The starting design is a nanobody of 118 residues, modelled against a sigma-70 family RNA polymerase sigma factor from Cyclobacteriaceae.

Target sequence: MQDLQNSREFENPFSFSKDNGHLADDASIWNLFKSGNESAFIKIYESNFDRLYAYGLRITKDKDLVKDSIQDLFIELRKGRNNLGNTDNIKFYLFKCLKRKIIKESGKWYSNLEDINDNYFFSFNFSHEHHLINRQIDEEQVMKLDLAVKKLSPRKKEVIYYFFYEGLSYQQIQEIMGLENIKSARNLIYKALDFLREVLK

Starting nanobody: EVQLQASGGGLVQPGGSLRLSCAASGINNGPLMVSWYRQAPGKQREVVATIILWVLLKYQDSVEGRFTISRDMAKNTVYLQMNSLKPEDTAVYFCNAGLNFRTRQGYWGQGTQVTVSS

The predicted pose of the binder on its target:
């Protein structure tokens, strides 16, 4: 299977009329991609590949699975673009797609959600957020937070990552984590924060 | 567009109390980190209190035990409860918010004047 980094060298095999590169928002870029604009597709791929790779590695340690899943994701998007729904947040759309593909490939034989929860993995390390942490808190506080975050269950780590690192809304968190409703997303965040508060006492 | 508004300042006698508010709008989530700063006349702006991940609190030594930082997640608002106020607490108070881990400089609110005088 091809490495997705090699796929970033993928040439557009077609000439296409280029009219601009000034599209300002995700909804406009997404609509151009859906209509067949190859420059929009390439922009979506190039702008999001590194973020998707880093995100995928939080869900699984299998680097080849992440690369293969990203490649499959973009192949499927390109092939099916005429039937895609609208979005104004391409990053979130792609996160959902990638998470679904990785979970499906890693959990092919599980029979219920409890099995996948037992093997669920999510990696998040607070101390690796160098820029913000270095300017706003000292290294001792970073270490305390990092130790506390490491004690969170995988689901609680995941929700903290989405909420504070990626800045996803409660609605988006509800969607990507498959929660019953927005209240469930809020409650999971509160439970994670309560846990951190108890550990940091 | 992210906006922060600090409010709640005023004139108070020594030993009195005030509660400052830092309200955020234009965001879906509460800030990752909020710091209260103050700047007295002729002095540099200094950090007074910080709340991180809504759980980790840090205070400047001179205000610990007297000031309490807290938040209301529903209103996207962070508070600074200031008790046992002293004349040396007189300053313009500002809030700075880092919205998520990707925020490099954070957002500043307009200041609110706190004056502690007889």
């Amino acid at each position: 299977m091809q490495d997705l980094q090699n796929s970033r060298e993928f040439e557009n095999p077609f000439s296409f009329s280029k009219d601009n590169g000034h599209l300002a928002d995700d909804a406009s870029i997404w609509n151009l991609f859906k209509s067949g604009n190859e420059s929009a597709f390439i922009k979506i791929y190039e702008s999001n590949f590194d973020r998707l790779y880093a995100y995928g590695l939080r869900i699984t340690k299998d680097k080849d699975l992440v690369k293969d899943s990203i490649q499959d994701l973009f192949i499927e998007l390109r092939k099916g673009r005429n039937n895609l729904g609208n979005t104004d947040n391409i990053k979130f759309y792609l996160f959902k797609c990638l998470k679904r593909k990785i979970i499906k490939e890693s959990g092919k034989w599980y029979s219920n959600l409890e099995d996948i929860n037992d093997n669920y993995f999510f990696s998040f390390n607070f101390s690796h957020e160098h820029h913000l942490i270095n300017r706003q808190i000292d290294e001792e506080q970073v270490m305390k937070l990092d130790l506390a975050v490491k004690k969170l269950s995988p689901r609680k780590k995941e929700v903290i990552y989405y909420f504070f690192y990626e800045g996803l809304s409660y609605q988006q968190i509800q969607e990507i984590m498959g929660l019953e409703n927005i209240k469930s997303a809020r409650n999971l965040i509160y439970k994670a924060l309560d846990f951190l508060r108890e550990v940091l006492k | 567009e992210v906006q922060l508004q600090a409010s709640g300042g005023g004139l108070v006698q020594p030993g009195g109390s005030l509660r400052l508010s830092c309200a955020a709008s234009g965001i879906n989530n509460g800030p990752l980190m909020v710091s209260w700063y103050r700047q007295a006349p002729g002095k540099q702006r200094e950090v007074v209190a910080t709340i991180i991940l809504w759980v980790l609190l840090k205070y400047q030594d001179s205000v610990e035990g007297r000031f309490t930082i807290s938040r209301d997640m529903a209103k996207n608002t962070v508070y600074l409860q200031m008790n046992s106020l002293k004349p040396e607490d007189t300053a313009v108070y500002f809030c700075n918010a880092g919205l998520n881990f990707r925020t490099r400089q954070g957002y500043w609110g307009q200041g609110t004047q706190v004056t502690v005088s007889s």

Both chains are numbered sequentially, without an antibody numbering scheme. The binder's CDR2 lies on a largely helical, hydrophobic surface that includes the target's Leu145, Phe163, Phe164 and Leu193. CDR1 reaches the target's Phe163 to Ser169 and the loop around Gln136, while CDR3 meets its His131, Tyr165 and Glu166. All structures and binding effects described here are computed, not measured. Each candidate is made from, and compared with, the best design so far, called the template.

With glutamine in place of the binder's Arg104, predicted binding is about the same. This CDR3 arginine lies against the target's His131 and hydrogen-bonds to it, whereas glutamine only grazes Leu132. The arginine's contacts thus appear dispensable, and the template stands.

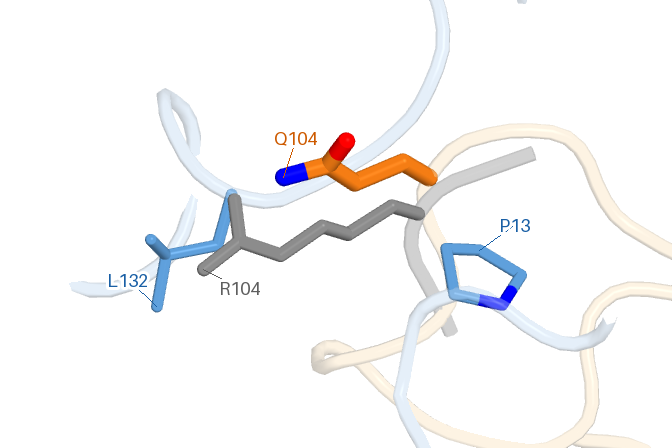
Glutamine in place of Arg104 near the target's Pro13 and Leu132, with the old side chain gray, the new one orange and target residues blue. Each close-up shows one of several predicted models, with close polar atoms joined by dashes; the text goes by what most predictions agree on, which may be fewer bonds.

Where the binder has tryptophan in place of Gly30 and methionine in place of Ile52, its predicted affinity slips. In the template, Gly30 of CDR1 skims the target's Phe163 and Phe164, and Ile52 of CDR2 rests on Ile137. The candidate has no reliable pose. A bulky ring may not fit where glycine sits, but the two edits cannot be separated.

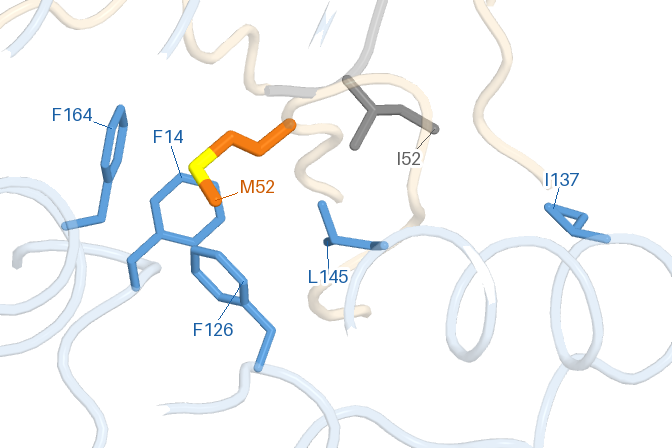
Methionine in place of Ile52, with the target's Phe126, Ile137, Leu145 and Phe164.

The candidate with valine in place of Leu32 and alanine in place of Val55 is a weaker predicted binder than the template, and its placement is uncertain. The binder's Leu32, in CDR1, touches the target's Phe164, while Val55, in CDR2, nestles among Leu193, Leu196, Arg197 and Leu200. Alanine would fill less of that site, although neither edit can be blamed individually.

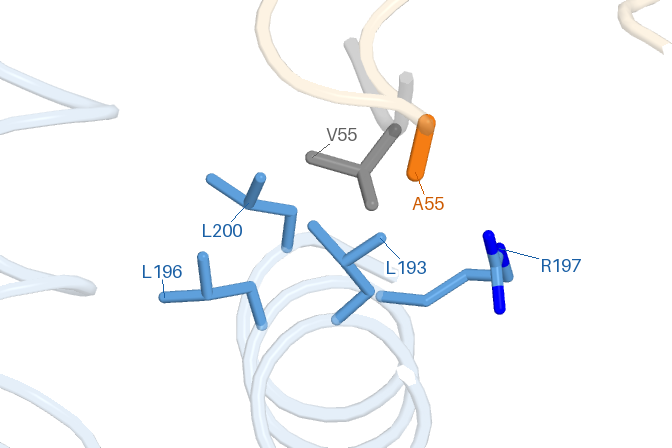
Alanine in place of Val55, overlaid on the template's pose by the target's Leu193, Leu196, Arg197 and Leu200.

Lysine in place of the binder's Leu53 is a predicted loss for binding. This CDR2 leucine sits against the target's Phe126, Leu145 and Phe164, which offer nothing to compensate a buried charge. That mismatch plausibly explains why no convincing pose emerges.

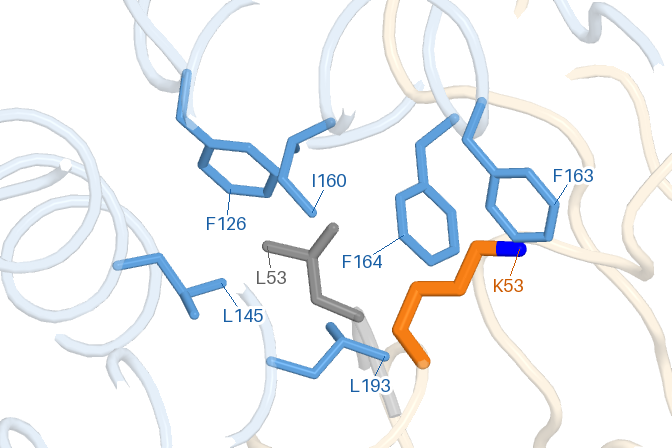
Lysine in place of Leu53, overlaid on the template's pose by the target's Phe126, Leu145 and Phe164.

Following the edit to aspartate in place of Leu53, computed affinity decreases relative to the template, again without a dependable pose. Since both signs of charge fare poorly, the likely problem is stripping water from a charged group in a nonpolar pocket.

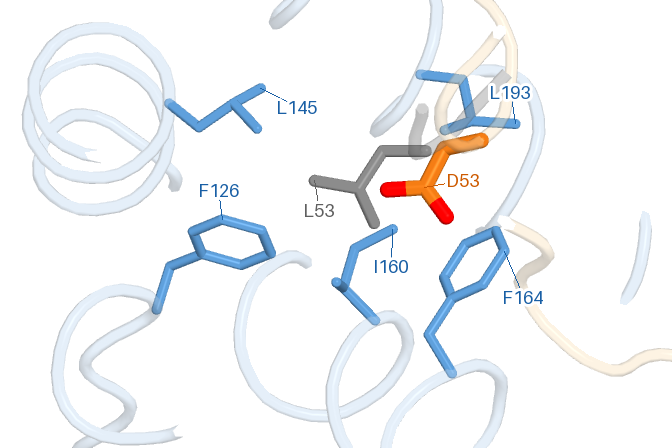
Aspartate in place of Leu53, overlaid on the template's pose by the target's Phe126, Leu145 and Phe164.

As I read it, tyrosine in place of the binder's Arg104 makes little difference to predicted binding. The ring gives up the arginine's contacts with the target's His131 and leans on Ile133 instead. Charged, polar and aromatic residues all seem to serve here, and the template keeps arginine.

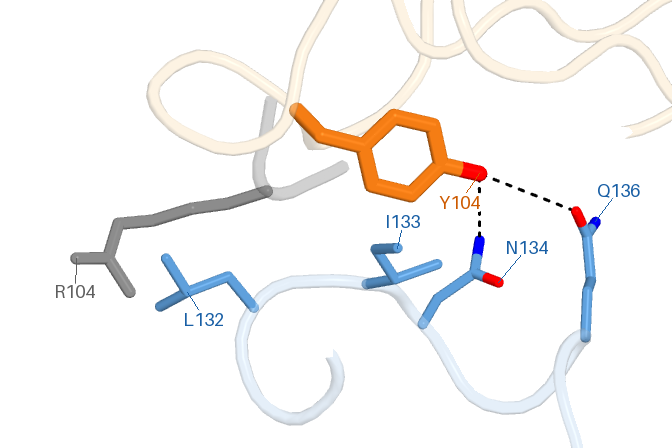
Tyrosine in place of Arg104, with the target's Leu132, Ile133, Asn134 and Gln136.

With aspartate in place of the binder's Gln105, modelled binding is essentially unchanged. This CDR3 glutamine has no consistent partner, and aspartate merely brushes the target's Leu132 and Arg135, forming no salt bridge. Elsewhere, the binder's Met33 gains the target's Ile133 while Leu53 loses Leu145. The edit is not retained.

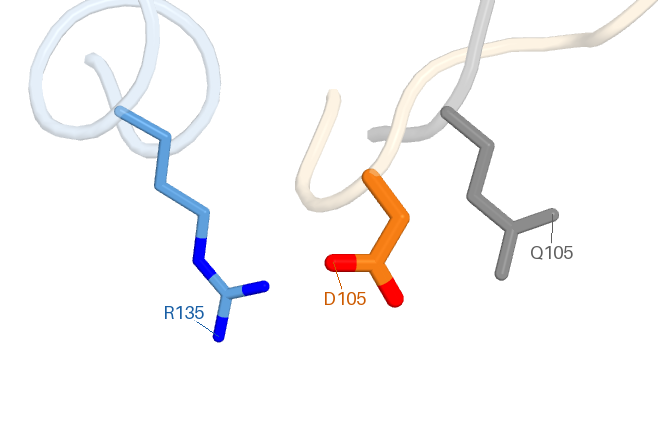
Aspartate in place of Gln105, with the target's Arg135.

Where the binder has alanine in place of Leu53 and proline in place of Trp54, predicted affinity falls and the pose becomes unreliable. Trp54, in CDR2, covers the target's Phe163, Phe164 and Leu193, and its backbone hydrogen-bonds to Arg197. Together the edits remove much nonpolar surface, and proline may also distort the loop, but their shares are unknown.

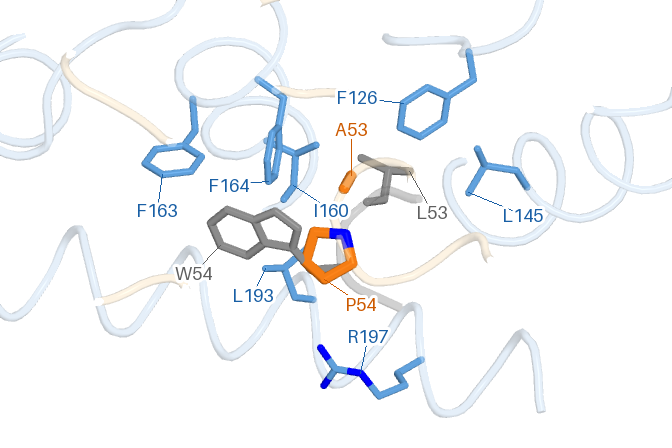
Alanine in place of Leu53 and proline in place of Trp54, with the target's Phe126, Leu145, Phe163, Phe164, Leu193 and Arg197.

The variant with alanine in place of Leu32 is a stronger predicted binder and becomes the template. Alanine still touches the target's Phe164, but the pose shifts, and the binder's framework Met73 loses contact with Leu193. The contacts do not explain the gain, though a smaller side chain may let the binder settle differently. The earlier valine came with an edit at position 55, so it says little about size here.

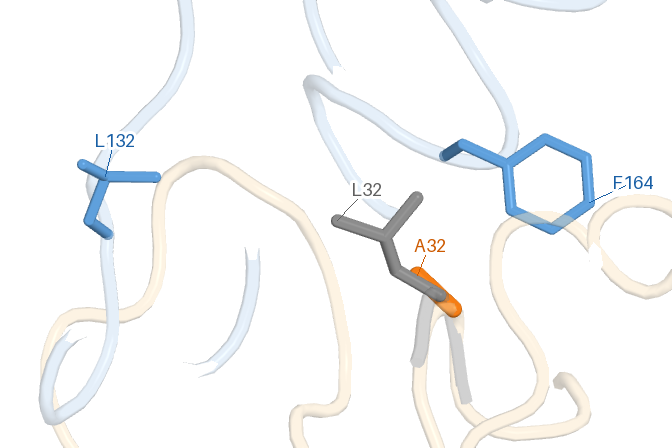
Alanine in place of Leu32, with the target's Leu132 and Phe164.

Leucine in place of the binder's Asn29 is a large predicted loss for binding, leaving no credible pose. This CDR1 asparagine lies on the target's Phe163 and hydrogen-bonds to the backbone of Leu168. Leucine is similar in size but its side chain cannot make that bond, which suggests that the amide anchors the loop.

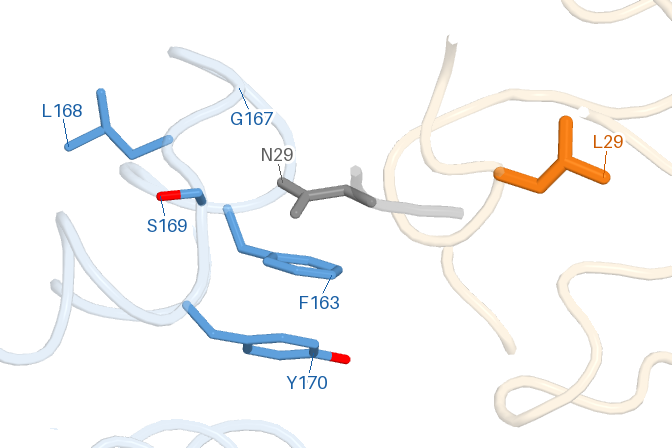
Leucine in place of Asn29, overlaid on the template's pose by the target's Phe163, Gly167, Leu168 and Ser169.

With arginine in place of the binder's Gly98, computed affinity increases greatly, and this candidate becomes the template. The CDR3 glycine scarcely reaches the target's Ile133, whereas the long arginine hydrogen-bonds to His131. The pose shifts: the binder's Val47 meets the target's Arg135, Asn100 meets Glu166, and the backbone of Phe101 bonds to His131, although Tyr37 loses a hydrogen bond to Gln136. The benefit probably reflects this wider reseating as well as the arginine's own bond.

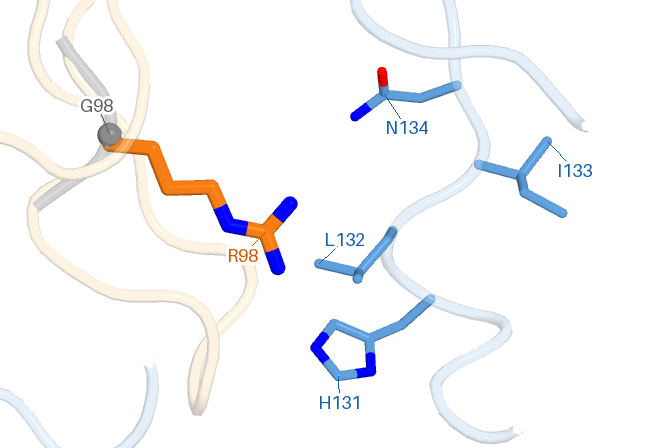
Arginine in place of Gly98, with the target's His131, Leu132, Ile133 and Asn134.

Isoleucine in place of Leu53 with leucine in place of Phe101 is, on my reading, a predicted gain for binding, and both edits enter the template. The binder's Ile53 keeps the target's Leu145 and Phe164 but releases Phe126. In CDR3, Leu101 preserves the phenylalanine's packing on Phe126, Leu132 and Tyr165 and its backbone bonds to His131 and Phe164, and adds one to the backbone of Tyr165. The binder's Thr50 and Arg102 also gain hydrogen bonds to the target's Gln136 and His131, respectively, while a little packing is lost elsewhere. A closer backbone fit may be responsible, but neither edit can take the credit alone.

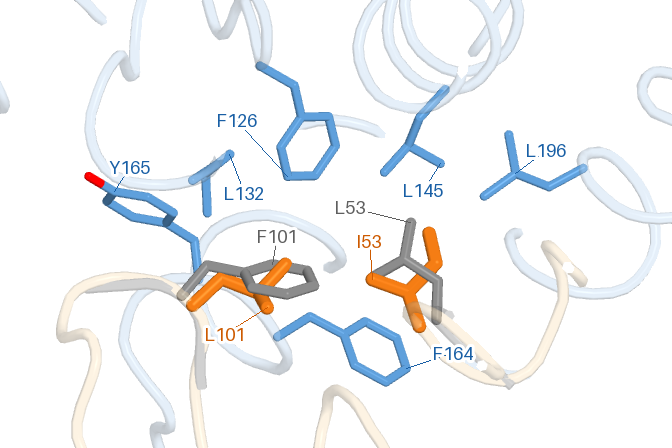
Isoleucine in place of Leu53 and leucine in place of Phe101, with the target's Phe126, Leu132, Leu145, Phe164 and Tyr165.

With leucine in place of Asn29 and tryptophan in place of Leu56, predicted binding is far weaker, and no pose can be trusted. The binder again forfeits its side-chain bond to the target's Leu168. Tryptophan might crowd Gln141 and Leu200, which the CDR2 leucine touches, but the edit at position 29 is already very costly alone, so tryptophan's effect remains unresolved.

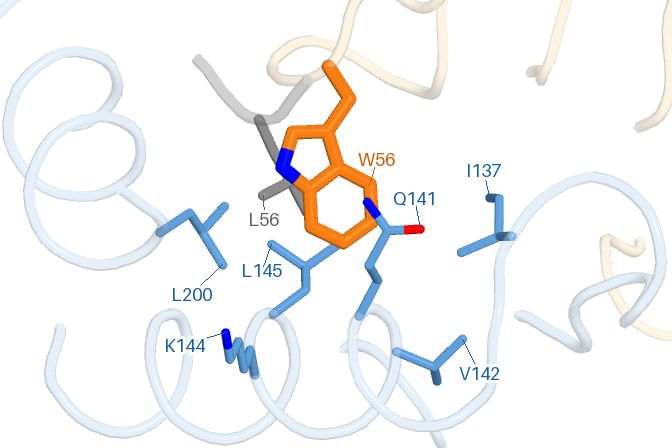
Tryptophan in place of Leu56, with the target's Gln141, Lys144, Leu145 and Leu200.

Where the binder has phenylalanine in place of Trp54, its modelled affinity drops. The smaller ring keeps the target's Leu193 but loses Phe163 and Phe164, and renewed contacts from the binder's Leu56 and Asn100 do not make up for this. The breadth of the indole seems necessary to span the patch.

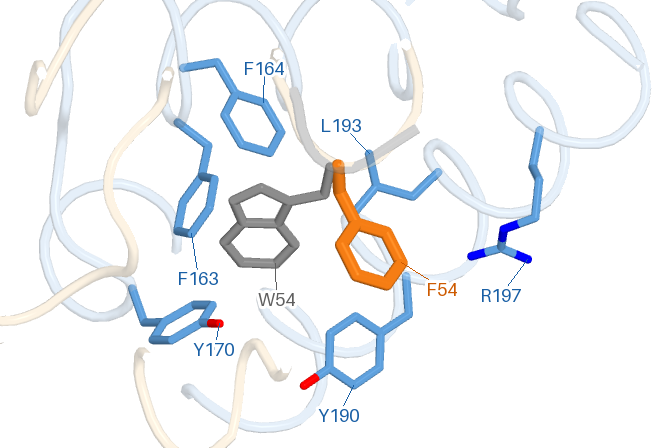
Phenylalanine in place of Trp54, with the target's Phe163, Phe164 and Leu193.

The variant with histidine in place of Tyr107 is about equal to the template in predicted binding. Neither residue makes lasting contact with the target from this CDR3 position, which probably accounts for the indifference. The edit is not carried forward.

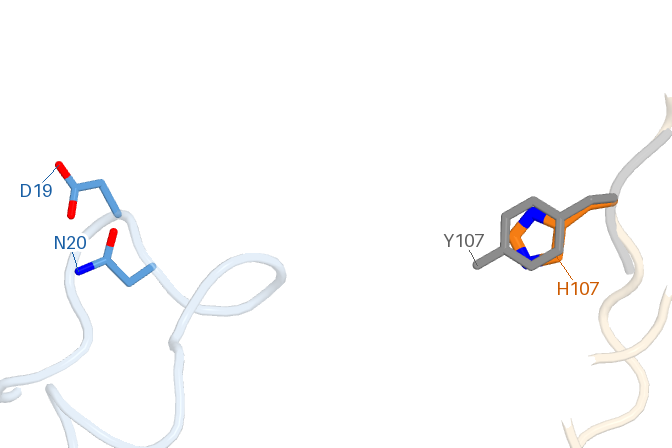
Histidine in place of Tyr107, with the target's Asp19 and Asn20.

The best design overall therefore carries Ala32, Ile53, Arg98 and Leu101. Its interface is modelled with confidence, and its predicted binding is far stronger than that of the starting nanobody.

Final sequence: EVQLQASGGGLVQPGGSLRLSCAASGINNGPAMVSWYRQAPGKQREVVATIIIWVLLKYQDSVEGRFTISRDMAKNTVYLQMNSLKPEDTAVYFCNARLNLRTRQGYWGQGTQVTVSS

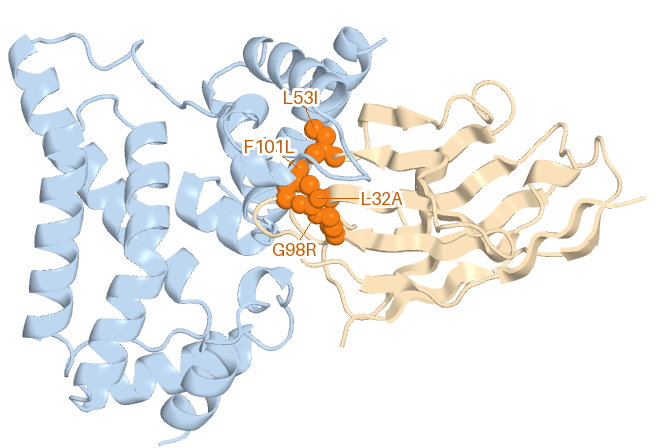
The final complex, with the target pale blue, the binder pale orange and the side chains that differ from the start as orange spheres.

Against this target, the predictions favor a hydrophobic CDR2 flanked by hydrogen bonds from the other loops. Binder position 53 suits a branched aliphatic residue against the target's Leu145 and Phe164, and position 54 a tryptophan spanning Phe163, Phe164 and Leu193. Val55 extends this packing towards Leu200, though it is never tested alone. In CDR1, the predictions favor asparagine at 29, bonded to the target's Leu168 backbone, and a small alanine at 32. In CDR3, they favor arginine at 98, near the target's His131 to Ile133, and, alongside Ile53, leucine at 101 against the target's Phe126, Leu132 and Tyr165. Positions 104, 105 and 107 tolerate the edits tried. The changes to avoid, by these predictions, are a charge at 53, a smaller ring at 54 and loss of the hydrogen-bonding side chain at 29.